Near the end of one target helix, a tyrosine offers both a flat aromatic ring and a polar hydroxyl. Greasy side chains can lie against the ring, and polar ones can hydrogen-bond to the hydroxyl. The target is zinc finger CCCH domain-containing protein 7A-like isoform X1, from Tetrapoda, and the sequence may be one domain of it.

Target sequence: MSSVSEERRKRQQSIKEGLQFIQSPLSYPGTQEQYAVYLRALVRNLFNEGNDVYRECDWNSSISQYTEALNIADYAKSEEILIHKEIIEKLLINRIACYSIMVSF

Starting minibinder: MSIIDLLEEFFRAFTELADRNPPSNPDFFLFAQRALEQAIEQQLKDPNLSPEERAKLLSRRDELDEIIAKYGPERFSPGDGGDLFKFFPPID

The two are predicted to dock like this:
């Protein structure tokens, strides 16, 4: 139990740090390939956090995580870094699922 | 947030799905389409809808019909996987 909770807390901290960096004026200190790995990990972390929030039935927060991941993907594209089509599709689909549940109540 | 605002967000999310990545999974596309159509039609039955809200919903319904005609697969029966709602954990 505590190792699962600790892994989730580490992911949440990585998301916080990643979003803060993207919003900052700082330049990424590594190569383009290293930056691509960094941004892809951020998108994956947001996706995984959104899924955990989804499982907690917090649809608004889950939508926020998926939307932020899609925003990072758009930002990455503007830096000529492509996020894999498969995770983009999953983000879009999972966000739709949240909305479909919310309109049913 | 009002139900109309929620439907606007849902419609935008559906449009994004269709635009960015025309759905390769027709069962999910049909599910999303049906959920949004049903929600719009249910709100159009509200007698307290303002003229502005009604016009917006009618416009979104027309736009949804256009998207479906352009990108949607043929309609599935309810037994063709179209009832994904009850089996909808997040996709990992």
């Amino acid at each position: 139990m505590s190792s699962v909770s600790e892994e989730r807390r580490k992911r949440q901290q990585s998301i916080k740090e990643g979003l803060q960096f993207i919003q900052s004026p700082l330049s990424y200190p590594g190569t383009q390939e290293q930056y691509a790995v960094y941004l892809r990990a951020l998108v994956r972390n947001l996706f995984n956090e959104g899924n955990d929030v989804y499982r907690e039935c917090d649809w608004n927060s889950s939508i926020s995580q998926y939307t932020e991941a899609l925003n990072i993907a758009d930002y990455a594209k503007s830096e000529e870094i492509l996020i894999h089509k498969e995770i983009i599709e999953k983000l879009l689909i999972n966000r739709i699922a949240c909305y479909s549940i919310m309109v049913s109540f | 947030m009002s139900i109309i605002d929620l439907l606007e967000e849902f419609f935008r999310a559906f449009t994004e799905l269709a635009d960015r990545n025309p759905p390769s999974n027709p069962d999910f596309f049909l599910f999303a389409q049906r959920a949004l159509e049903q929600a719009i039609e249910q709100q159009l039955k509200d007698p307290n809808l303002s003229p502005e809200e009604r016009a917006k919903l009618l416009s979104r319904r027309d736009e949804l019909d256009e998207i479906i005609a352009k990108y949607g697969p043929e309609r599935f029966s309810p037994g063709d996987g179209g009832d994904l709602f009850k089996f909808f954990p997040p996709i990992d």

That tyrosine is the target's Tyr99. In the starting model, the binder's Leu6, Glu9, Phe10 and Ala13, all on helix 1, meet it. Around it lie the target's Leu92, Ile93, Ile96, Ser100, Met102 and Val103, with the charged Arg95 among them. The binder's C-terminal loop reaches a second patch around the target's Asn51, Tyr54 and Arg55. Every structure and every binding outcome here is a computed estimate drawn from predicted interfaces; none has been measured.

### Glu9Asp, Phe10Val, Phe28Leu, Asp92Ser

May I ask you to tell me whether the mutant carrying Glu9Asp, Phe10Val, Phe28Leu and Asp92Ser is predicted to bind the target less or more avidly than the running best, here the starting design?

Far less avidly, by prediction, so the starting design stays. Glu9 hydrogen-bonds to Tyr99, while Phe10 covers Ile96, Tyr99, Ser100 and Val103. On helix 2, Phe28 rests on Ile93 and Ile96. The terminal Asp92 pairs with Arg55 and hydrogen-bonds to Asn51. The mutant's pose is too uncertain to read new contacts. Smaller side chains at 10 and 28 probably cover less greasy surface, but the four mutations cannot be separated.

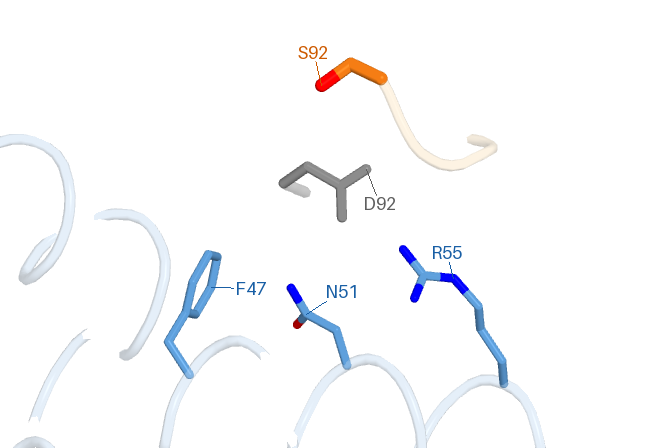
Close-up of Asp92Ser, laid onto the earlier design's pose, with the old side chain gray, the new one orange and the target's Phe47, Asn51 and Arg55 blue. Only one of the repeated predictions is pictured each time, with dashes for its possible hydrogen bonds; the text counts only contacts that most of the models share.

### Leu6Ile

Does the Leu6Ile mutant retain less predicted affinity for the target than the running best?

Yes, it is predicted to retain far less, and the running best is unchanged. Leu6, on helix 1, lies against the target's Tyr99, Met102 and Val103. Isoleucine is just as greasy and has the same number of atoms, so lost hydrophobicity is a poor explanation. The branch sits closer to the backbone, and the pocket may be sensitive to that shape. With no reliable pose for the mutant, this remains a guess.

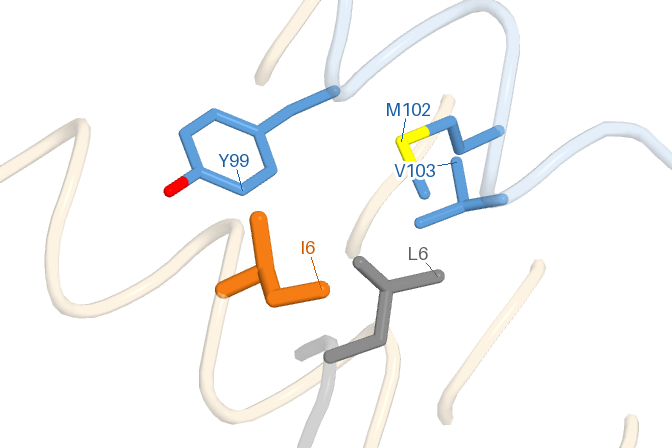
Close-up of Leu6Ile, laid onto the earlier design's pose, with the target's Tyr99, Met102 and Val103.

### Leu6Met, Glu16Leu, Leu17Val, Arg20Leu

What verdict would you give the combination of Leu6Met, Glu16Leu, Leu17Val and Arg20Leu for predicted binding to the target?

Strongly unfavourable; predicted binding drops a long way, and the starting design is kept. Met6 still reaches Tyr99, Met102 and Val103, and Val17 even adds Ile93 and Ile96 to Leu92. The losses are polar: Glu16 gives up its salt bridge with Arg95, and Arg20 its salt bridge with the target's Asp74. Glu9 and Asp92 also lose their hydrogen bonds to Tyr99 and Asn51. Leucine carries no charge to replace those pairs, a likely part of the cost, though no single mutation can be blamed.

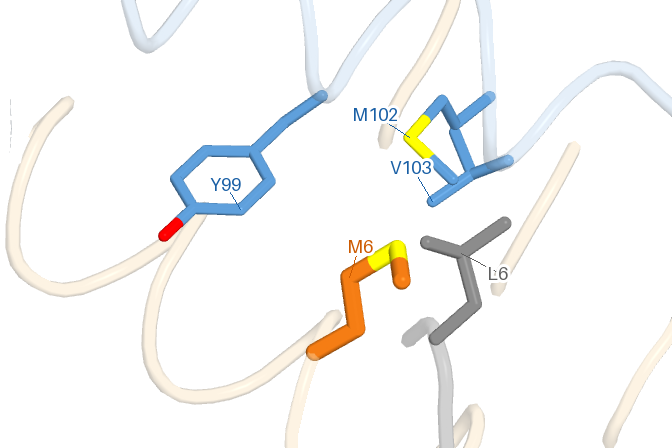
Close-up of Leu6Met with the target's Tyr99, Met102 and Val103.

### Glu9Ala, Glu16Gln, Leu17Phe, Asp92Glu

What consequence do Glu9Ala, Glu16Gln, Leu17Phe and Asp92Glu together have for the predicted binding of the binder to the target?

Binding is predicted to become much weaker, so the mutant is set aside. Before mutation, Glu9 hydrogen-bonds to Tyr99, Glu16 pairs with Arg95, Leu17 touches Leu92, and Asp92 pairs with Arg55. Alanine cannot make Glu9's side-chain hydrogen bond, and glutamine lacks Glu16's charge; either could contribute. The new pose is not dependable, so the individual effects, including that of the larger Phe17, stay unknown.

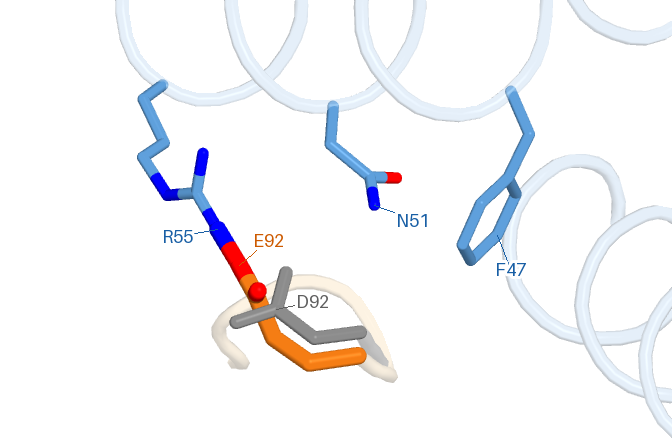
Close-up of Asp92Glu with the target's Phe47, Asn51 and Arg55.

### Ala13Asp

Does Ala13Asp weaken the predicted interaction between the binder and the target?

No, the interaction is predicted to tighten, and this mutant becomes the running best. In the middle of helix 1, Ala13 only touches Tyr99. Asp13 instead forms a salt bridge with Arg95 and lies against Leu92 and Ile96. Nearby, Leu17 gains Ile93 and Phe28 gains Ala97, while Leu6 loses Val103, Phe10 loses Ile96, and Glu9 loses its hydrogen bond to Tyr99. The new pairing of opposite charges plausibly outweighs those losses.

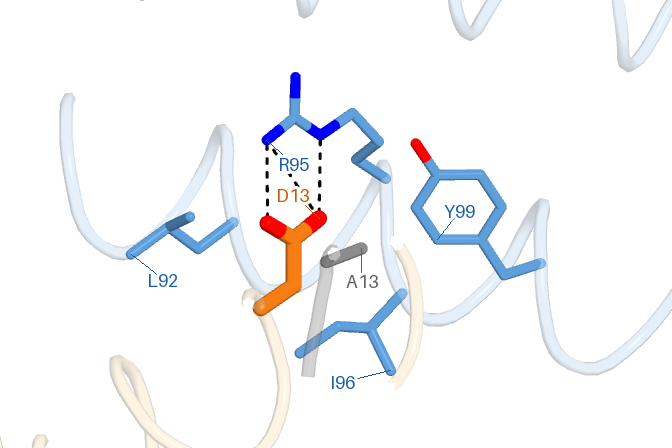
Close-up of Ala13Asp with the target's Leu92, Arg95, Ile96 and Tyr99.

### Asp92Pro

Does the Asp92Pro mutant outperform the running best in predicted binding?

No, the two are predicted to perform about alike, and the running best stays. Asp92, the binder's last residue, has a salt bridge with Arg55 and a backbone hydrogen bond to Lys90. Proline has no charge, so the salt bridge goes, but the backbone hydrogen bond remains. Phe10 also regains Ile96. The salt bridge with Arg55 therefore seems to contribute little here.

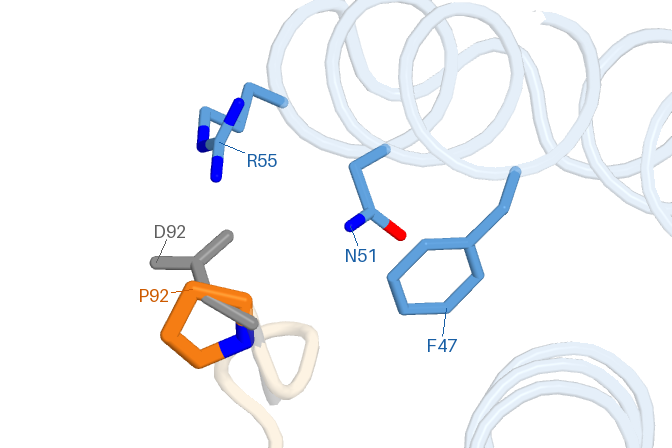
Close-up of Asp92Pro with the target's Phe47, Asn51 and Arg55.

### Phe87Leu

May I ask you to tell me whether the Phe87Leu mutant is predicted to bind the target less or more avidly than the running best?

About equally avidly, by prediction, so nothing is carried forward. Phe87, on helix 4, has only a marginal contact with Tyr54, and Leu87 has no lasting one. Little is lost because little was there: this position appears to lie at the edge of the interface, where a smaller greasy side chain is tolerated.

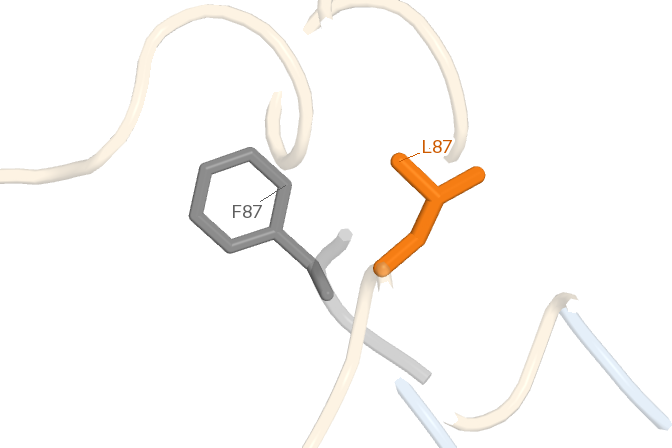
Close-up of Phe87Leu, with no target residue close enough to be drawn.

### Ile3Phe, Phe10Trp, Ala39Arg, Asp92His

Does the mutant with Ile3Phe, Phe10Trp, Ala39Arg and Asp92His retain less predicted affinity for the target than the running best?

Yes, far less is predicted to remain, and the running best is kept. Some contacts improve: Phe3 settles on Val103, and the Arg39 side chain hydrogen-bonds to that residue's backbone. Trp10, however, gives up Tyr99 and Val103 for Ile96 and a hydrogen bond to Ser100, and His92 loses touch with the target. The bulkier Trp10 may fit the site around Tyr99 poorly, but four mutations arrive together and the blame cannot be assigned.

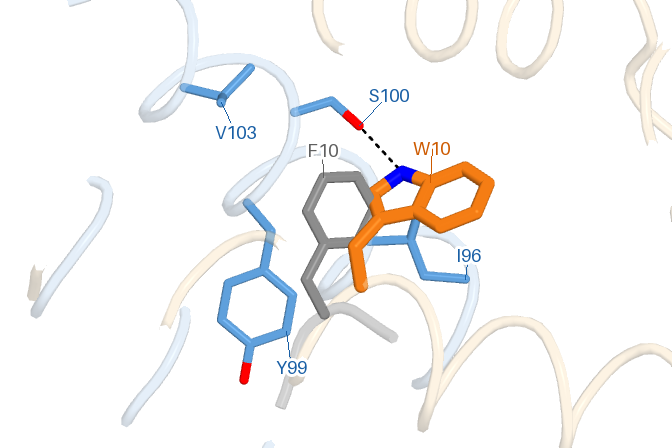
Close-up of Phe10Trp with the target's Ile96, Tyr99, Ser100 and Val103.

### Asp13Leu

What verdict would you give Asp13Leu for predicted binding to the target?

Strongly unfavourable; predicted binding falls far, and Asp13 stays. Asp13 holds a salt bridge with Arg95 while touching Leu92 and Ile96. Leucine could suit those two greasy neighbours, but it has no charge to offer Arg95, which is the likely problem. The mutant's pose is too unsure to show what Leu13 does instead.

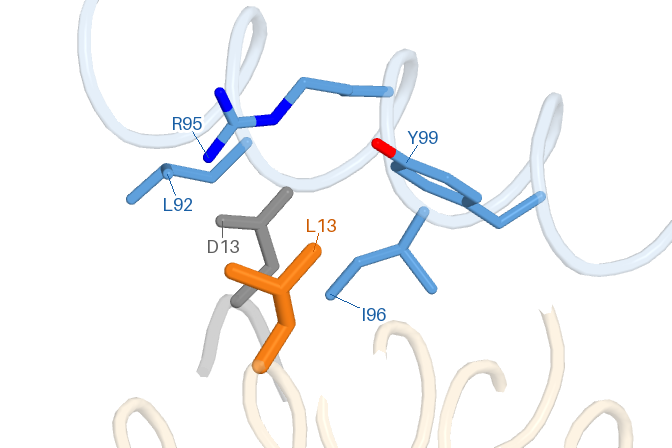
Close-up of Asp13Leu with the target's Leu92, Arg95, Ile96 and Tyr99.

### Ala39Phe

What consequence does Ala39Phe have for the predicted binding of the binder to the target?

Binding is predicted to become much weaker, so Ala39 remains. On helix 2, alanine already lies against Val103, and Phe39 touches the same residue without adding another. Meanwhile Leu6 loses Met102, Phe10 exchanges Val103 for Ile96, and Leu17 exchanges Ile96 for Glu89 and Leu92. The large ring probably crowds a place suited to a small side chain, disturbing its neighbours.

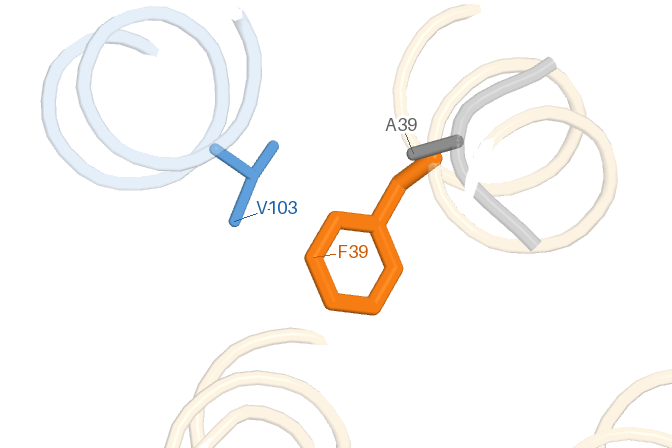
Close-up of Ala39Phe, the old binder laid onto the new pose, with the target's Val103.

### Leu7Ile, Leu17Phe, Asn21Phe, Asp92Gln

Do Leu7Ile, Leu17Phe, Asn21Phe and Asp92Gln together weaken the predicted interaction between the binder and the target?

No, they are predicted to tighten it, and all four mutations enter the running best. Phe17 keeps Ile93 and Ile96 and adds Leu92. Phe21, in the loop after helix 1, replaces an asparagine without steady contacts and covers Lys85, Ile88, Glu89 and Leu92. Ile7 stays marginal near Val103. Gln92 loses the salt bridge with Arg55 but keeps the backbone hydrogen bond to Lys90. The added aromatic surface may explain the gain, though the mutations' shares are unresolved.

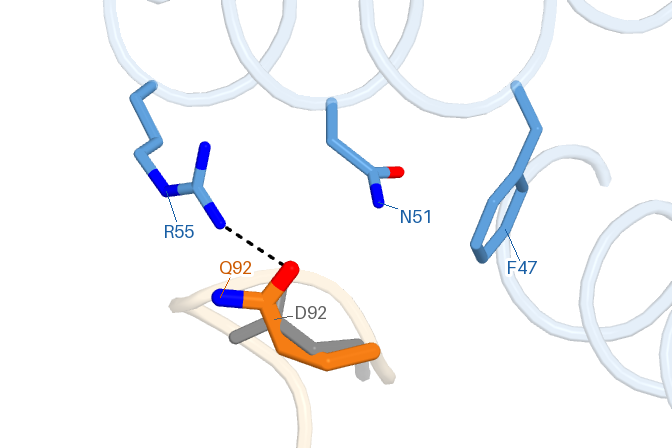
Close-up of Asp92Gln with the target's Phe47, Asn51 and Arg55.

### Phe10Tyr, Phe17Asp, Ser24Val, Pro90Lys

Does the mutant with Phe10Tyr, Phe17Asp, Ser24Val and Pro90Lys outperform the running best in predicted binding?

No, it is predicted to underperform badly, and the running best holds. Phe10 covers Ile96, Tyr99, Ser100 and Val103, and Phe17 covers Leu92, Ile93 and Ile96. In the C-terminal loop, Pro90 rests on Asn51 and Arg55, while Ser24 only grazes Glu89. Placing a charged aspartate against Phe17's greasy neighbours is a plausible cause of harm, but the pose is unreliable and the mutations are not isolated.

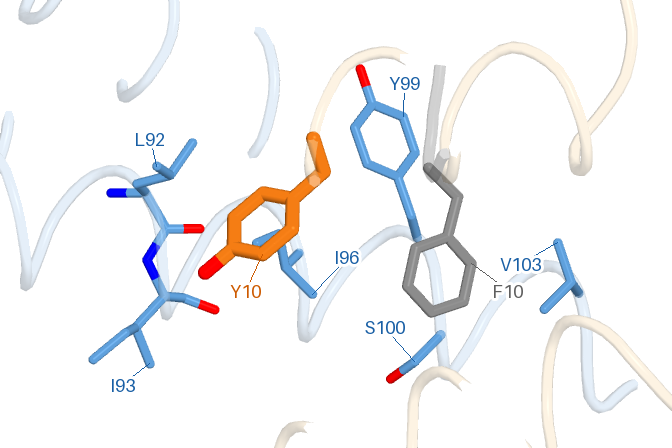
Close-up of Phe10Tyr, laid onto the earlier design's pose, with the target's Leu92, Ile93, Ile96, Tyr99, Ser100 and Val103.

### Leu6Ile, Asp13Glu, Phe14Leu, Phe28Leu

May I ask you to tell me whether the mutant with Leu6Ile, Asp13Glu, Phe14Leu and Phe28Leu is predicted to bind the target less or more avidly than the running best?

Far less avidly, by prediction, so none of the four is kept. Glu13 preserves the salt bridge with Arg95 and the contact with Tyr99, but leaves Leu92 and Ile96. Ile6 holds Met102 and loses Tyr99. Leu28 keeps Ile93 and Ile96, and Leu14 remains peripheral. Glutamate's extra length may suit this spot less well, yet Leu6Ile alone also fares far worse in the starting design, so the cause is shared or uncertain.

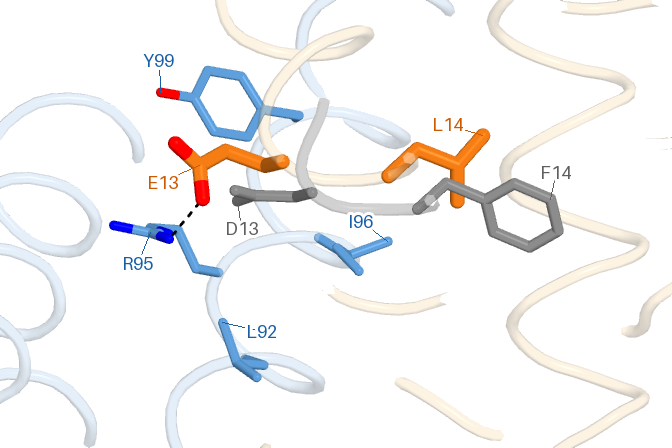
Close-up of Asp13Glu and Phe14Leu with the target's Leu92, Arg95, Ile96 and Tyr99.

### Ile3Ala, Phe28Tyr, Pro89Arg, Pro90Gln

Does the mutant with Ile3Ala, Phe28Tyr, Pro89Arg and Pro90Gln retain less predicted affinity for the target than the running best?

Yes, it is predicted to retain less, and the running best is unchanged. Tyr28 keeps Ile93 and Ile96 and adds a side-chain hydrogen bond to the backbone of Ile93. Elsewhere, Ala3 loses Val103, Gln90 loses Asn51 and Arg55, and Arg89 gives up a slight contact with Tyr54. The small Ala3 probably cannot cover Val103 as isoleucine does; how much each mutation costs is unclear.

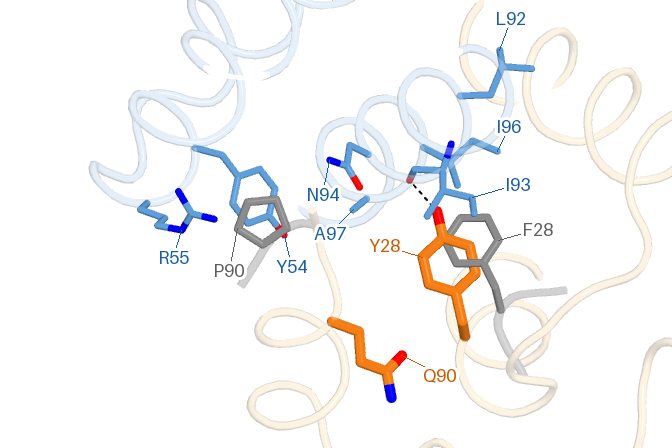
Close-up of Phe28Tyr and Pro90Gln with the target's Tyr54, Arg55, Leu92, Ile93, Asn94, Ile96 and Ala97.

### Asp13Gln, Ala32Gly, Phe87Val, Ile91Val

What verdict would you give the set Asp13Gln, Ala32Gly, Phe87Val and Ile91Val for predicted binding to the target?

Unfavourable; predicted binding goes down, and the running best stays. Gln13 still hydrogen-bonds to Arg95 and touches Ile96 and Tyr99, but the salt bridge and the contact with Leu92 are gone. Val91 keeps its contacts and adds Ile93, while positions 32 and 87 remain marginal. Exchanging a charged partner for a neutral one is a reasonable suspect, not a proven one.

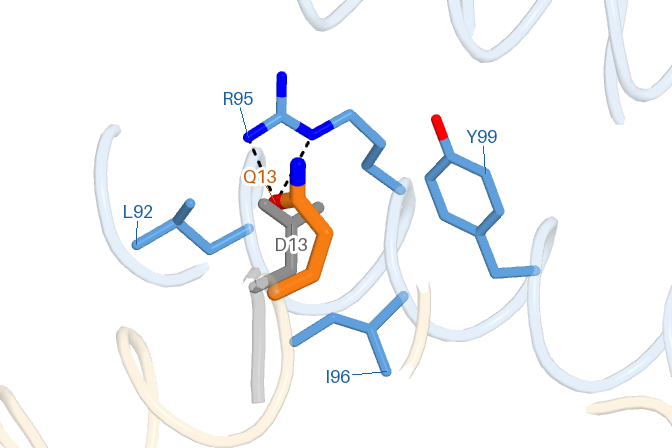
Close-up of Asp13Gln with the target's Leu92, Arg95, Ile96 and Tyr99.

### Phe21Glu

What consequence does Phe21Glu have for the predicted binding of the binder to the target?

Almost none; predicted binding is about unchanged, and Phe21 is retained. Phe21 spreads over Lys85, Ile88, Glu89 and Leu92. Glu21 gives up that coverage but forms a salt bridge with Lys85. Charge pairing seems to compensate for the lost greasy contact, so this edge of the site accepts two different chemistries.

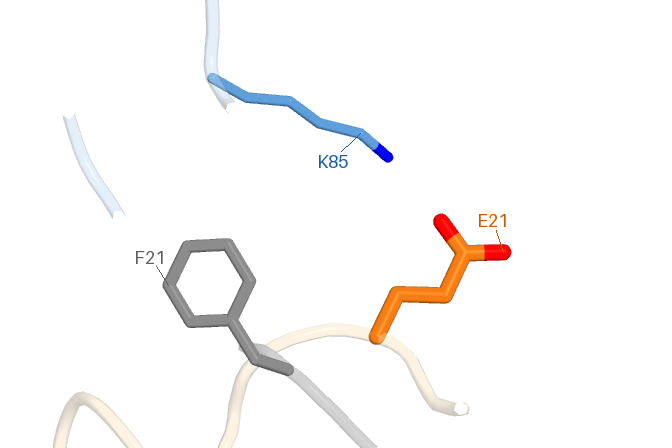
Close-up of Phe21Glu, the old binder laid onto the new pose, with the target's Lys85.

### Asp13Asn, Arg20Met, Phe21Leu, Leu84Val

Do Asp13Asn, Arg20Met, Phe21Leu and Leu84Val together weaken the predicted interaction between the binder and the target?

Yes, they are predicted to weaken it greatly, and the running best survives. Asn13 keeps a hydrogen bond to Arg95 but loses the salt bridge, Leu92 and Ile96. Leu21 retains only a faint contact with Lys85, and Val84, on helix 4, loses Ile101. Met20 drops minor contacts. Glu16 gains a salt bridge with Arg95, which evidently does not rescue the mutant. Asparagine's missing charge may matter, alongside the reduced greasy coverage.

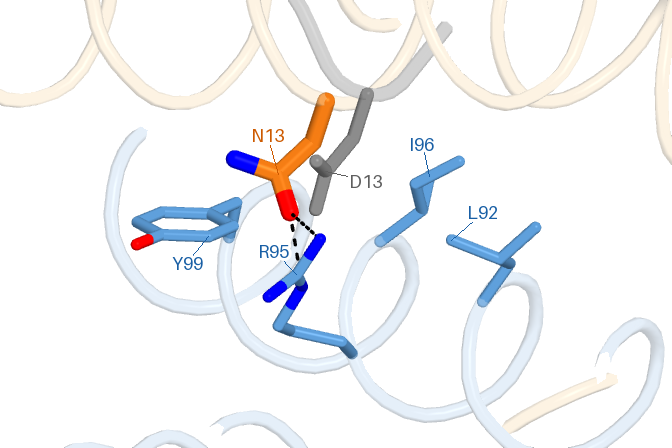
Close-up of Asp13Asn with the target's Leu92, Arg95, Ile96 and Tyr99.

### Phe17Tyr, Asn25Tyr, Phe31Met, Ile91Leu

Does the mutant with Phe17Tyr, Asn25Tyr, Phe31Met and Ile91Leu outperform the running best in predicted binding?

No, they are predicted to perform about alike, so the running best is not replaced. Tyr17 keeps Leu92, Ile93 and Ile96 and adds Glu89. Tyr25 lies on Ile93, Met31 still covers Ser100, and Leu91 gains Ile93 plus a backbone hydrogen bond to Asn51. The extra contacts bring no predicted gain, and the contacts alone do not say why.

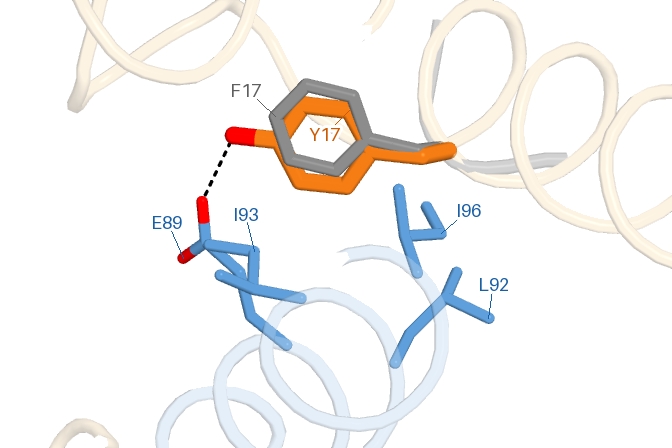
Close-up of Phe17Tyr with the target's Glu89, Leu92, Ile93 and Ile96.

### What this target wants from a binder

The best design overall is the mutant that adds Leu7Ile, Leu17Phe, Asn21Phe and Asp92Gln to Ala13Asp. It is predicted to bind far better than the starting design.

Final design: MSIIDLIEEFFRDFTEFADRFPPSNPDFFLFAQRALEQAIEQQLKDPNLSPEERAKLLSRRDELDEIIAKYGPERFSPGDGGDLFKFFPPIQ

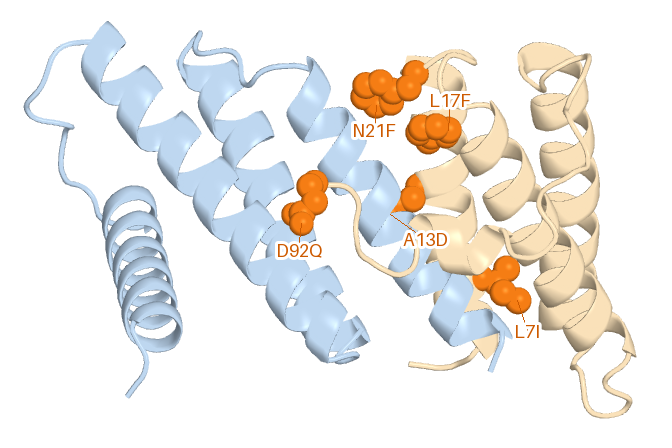
The whole final complex, with the target pale blue, the binder pale orange and the side chains that differ from the start as orange spheres.

The predictions favor a greasy helix 1 with one well-placed negative charge. At position 13, aspartate facing Arg95 is the clearest lesson: it improves on alanine, and leucine in its place is far worse, each tested alone. Glutamate, glutamine and asparagine appear only in weaker combinations, so their own costs are uncertain.

Position 6 favors leucine over isoleucine, and position 39 favors small alanine over phenylalanine; both comparisons are isolated. Phenylalanine at 10 and 28 covers the surface around Ile96, but its replacements were never tested alone. Position 17 appears to suit an aromatic side chain, phenylalanine or tyrosine, again judged only from combinations.

The edges are more forgiving. Position 21 accepts phenylalanine or glutamate, and position 87 tolerates leucine. At position 92 the salt bridge with Arg55 seems dispensable, while the backbone hydrogen bond to Lys90 persists in both the proline and glutamine versions. Proline at 90 covers Asn51 and Arg55, and is best kept until its replacements are tested singly.

What the predictions advise against is removing the charge opposite Arg95, crowding position 39, or assuming that a similar greasy side chain will do at position 6. More contacts do not guarantee stronger predicted binding.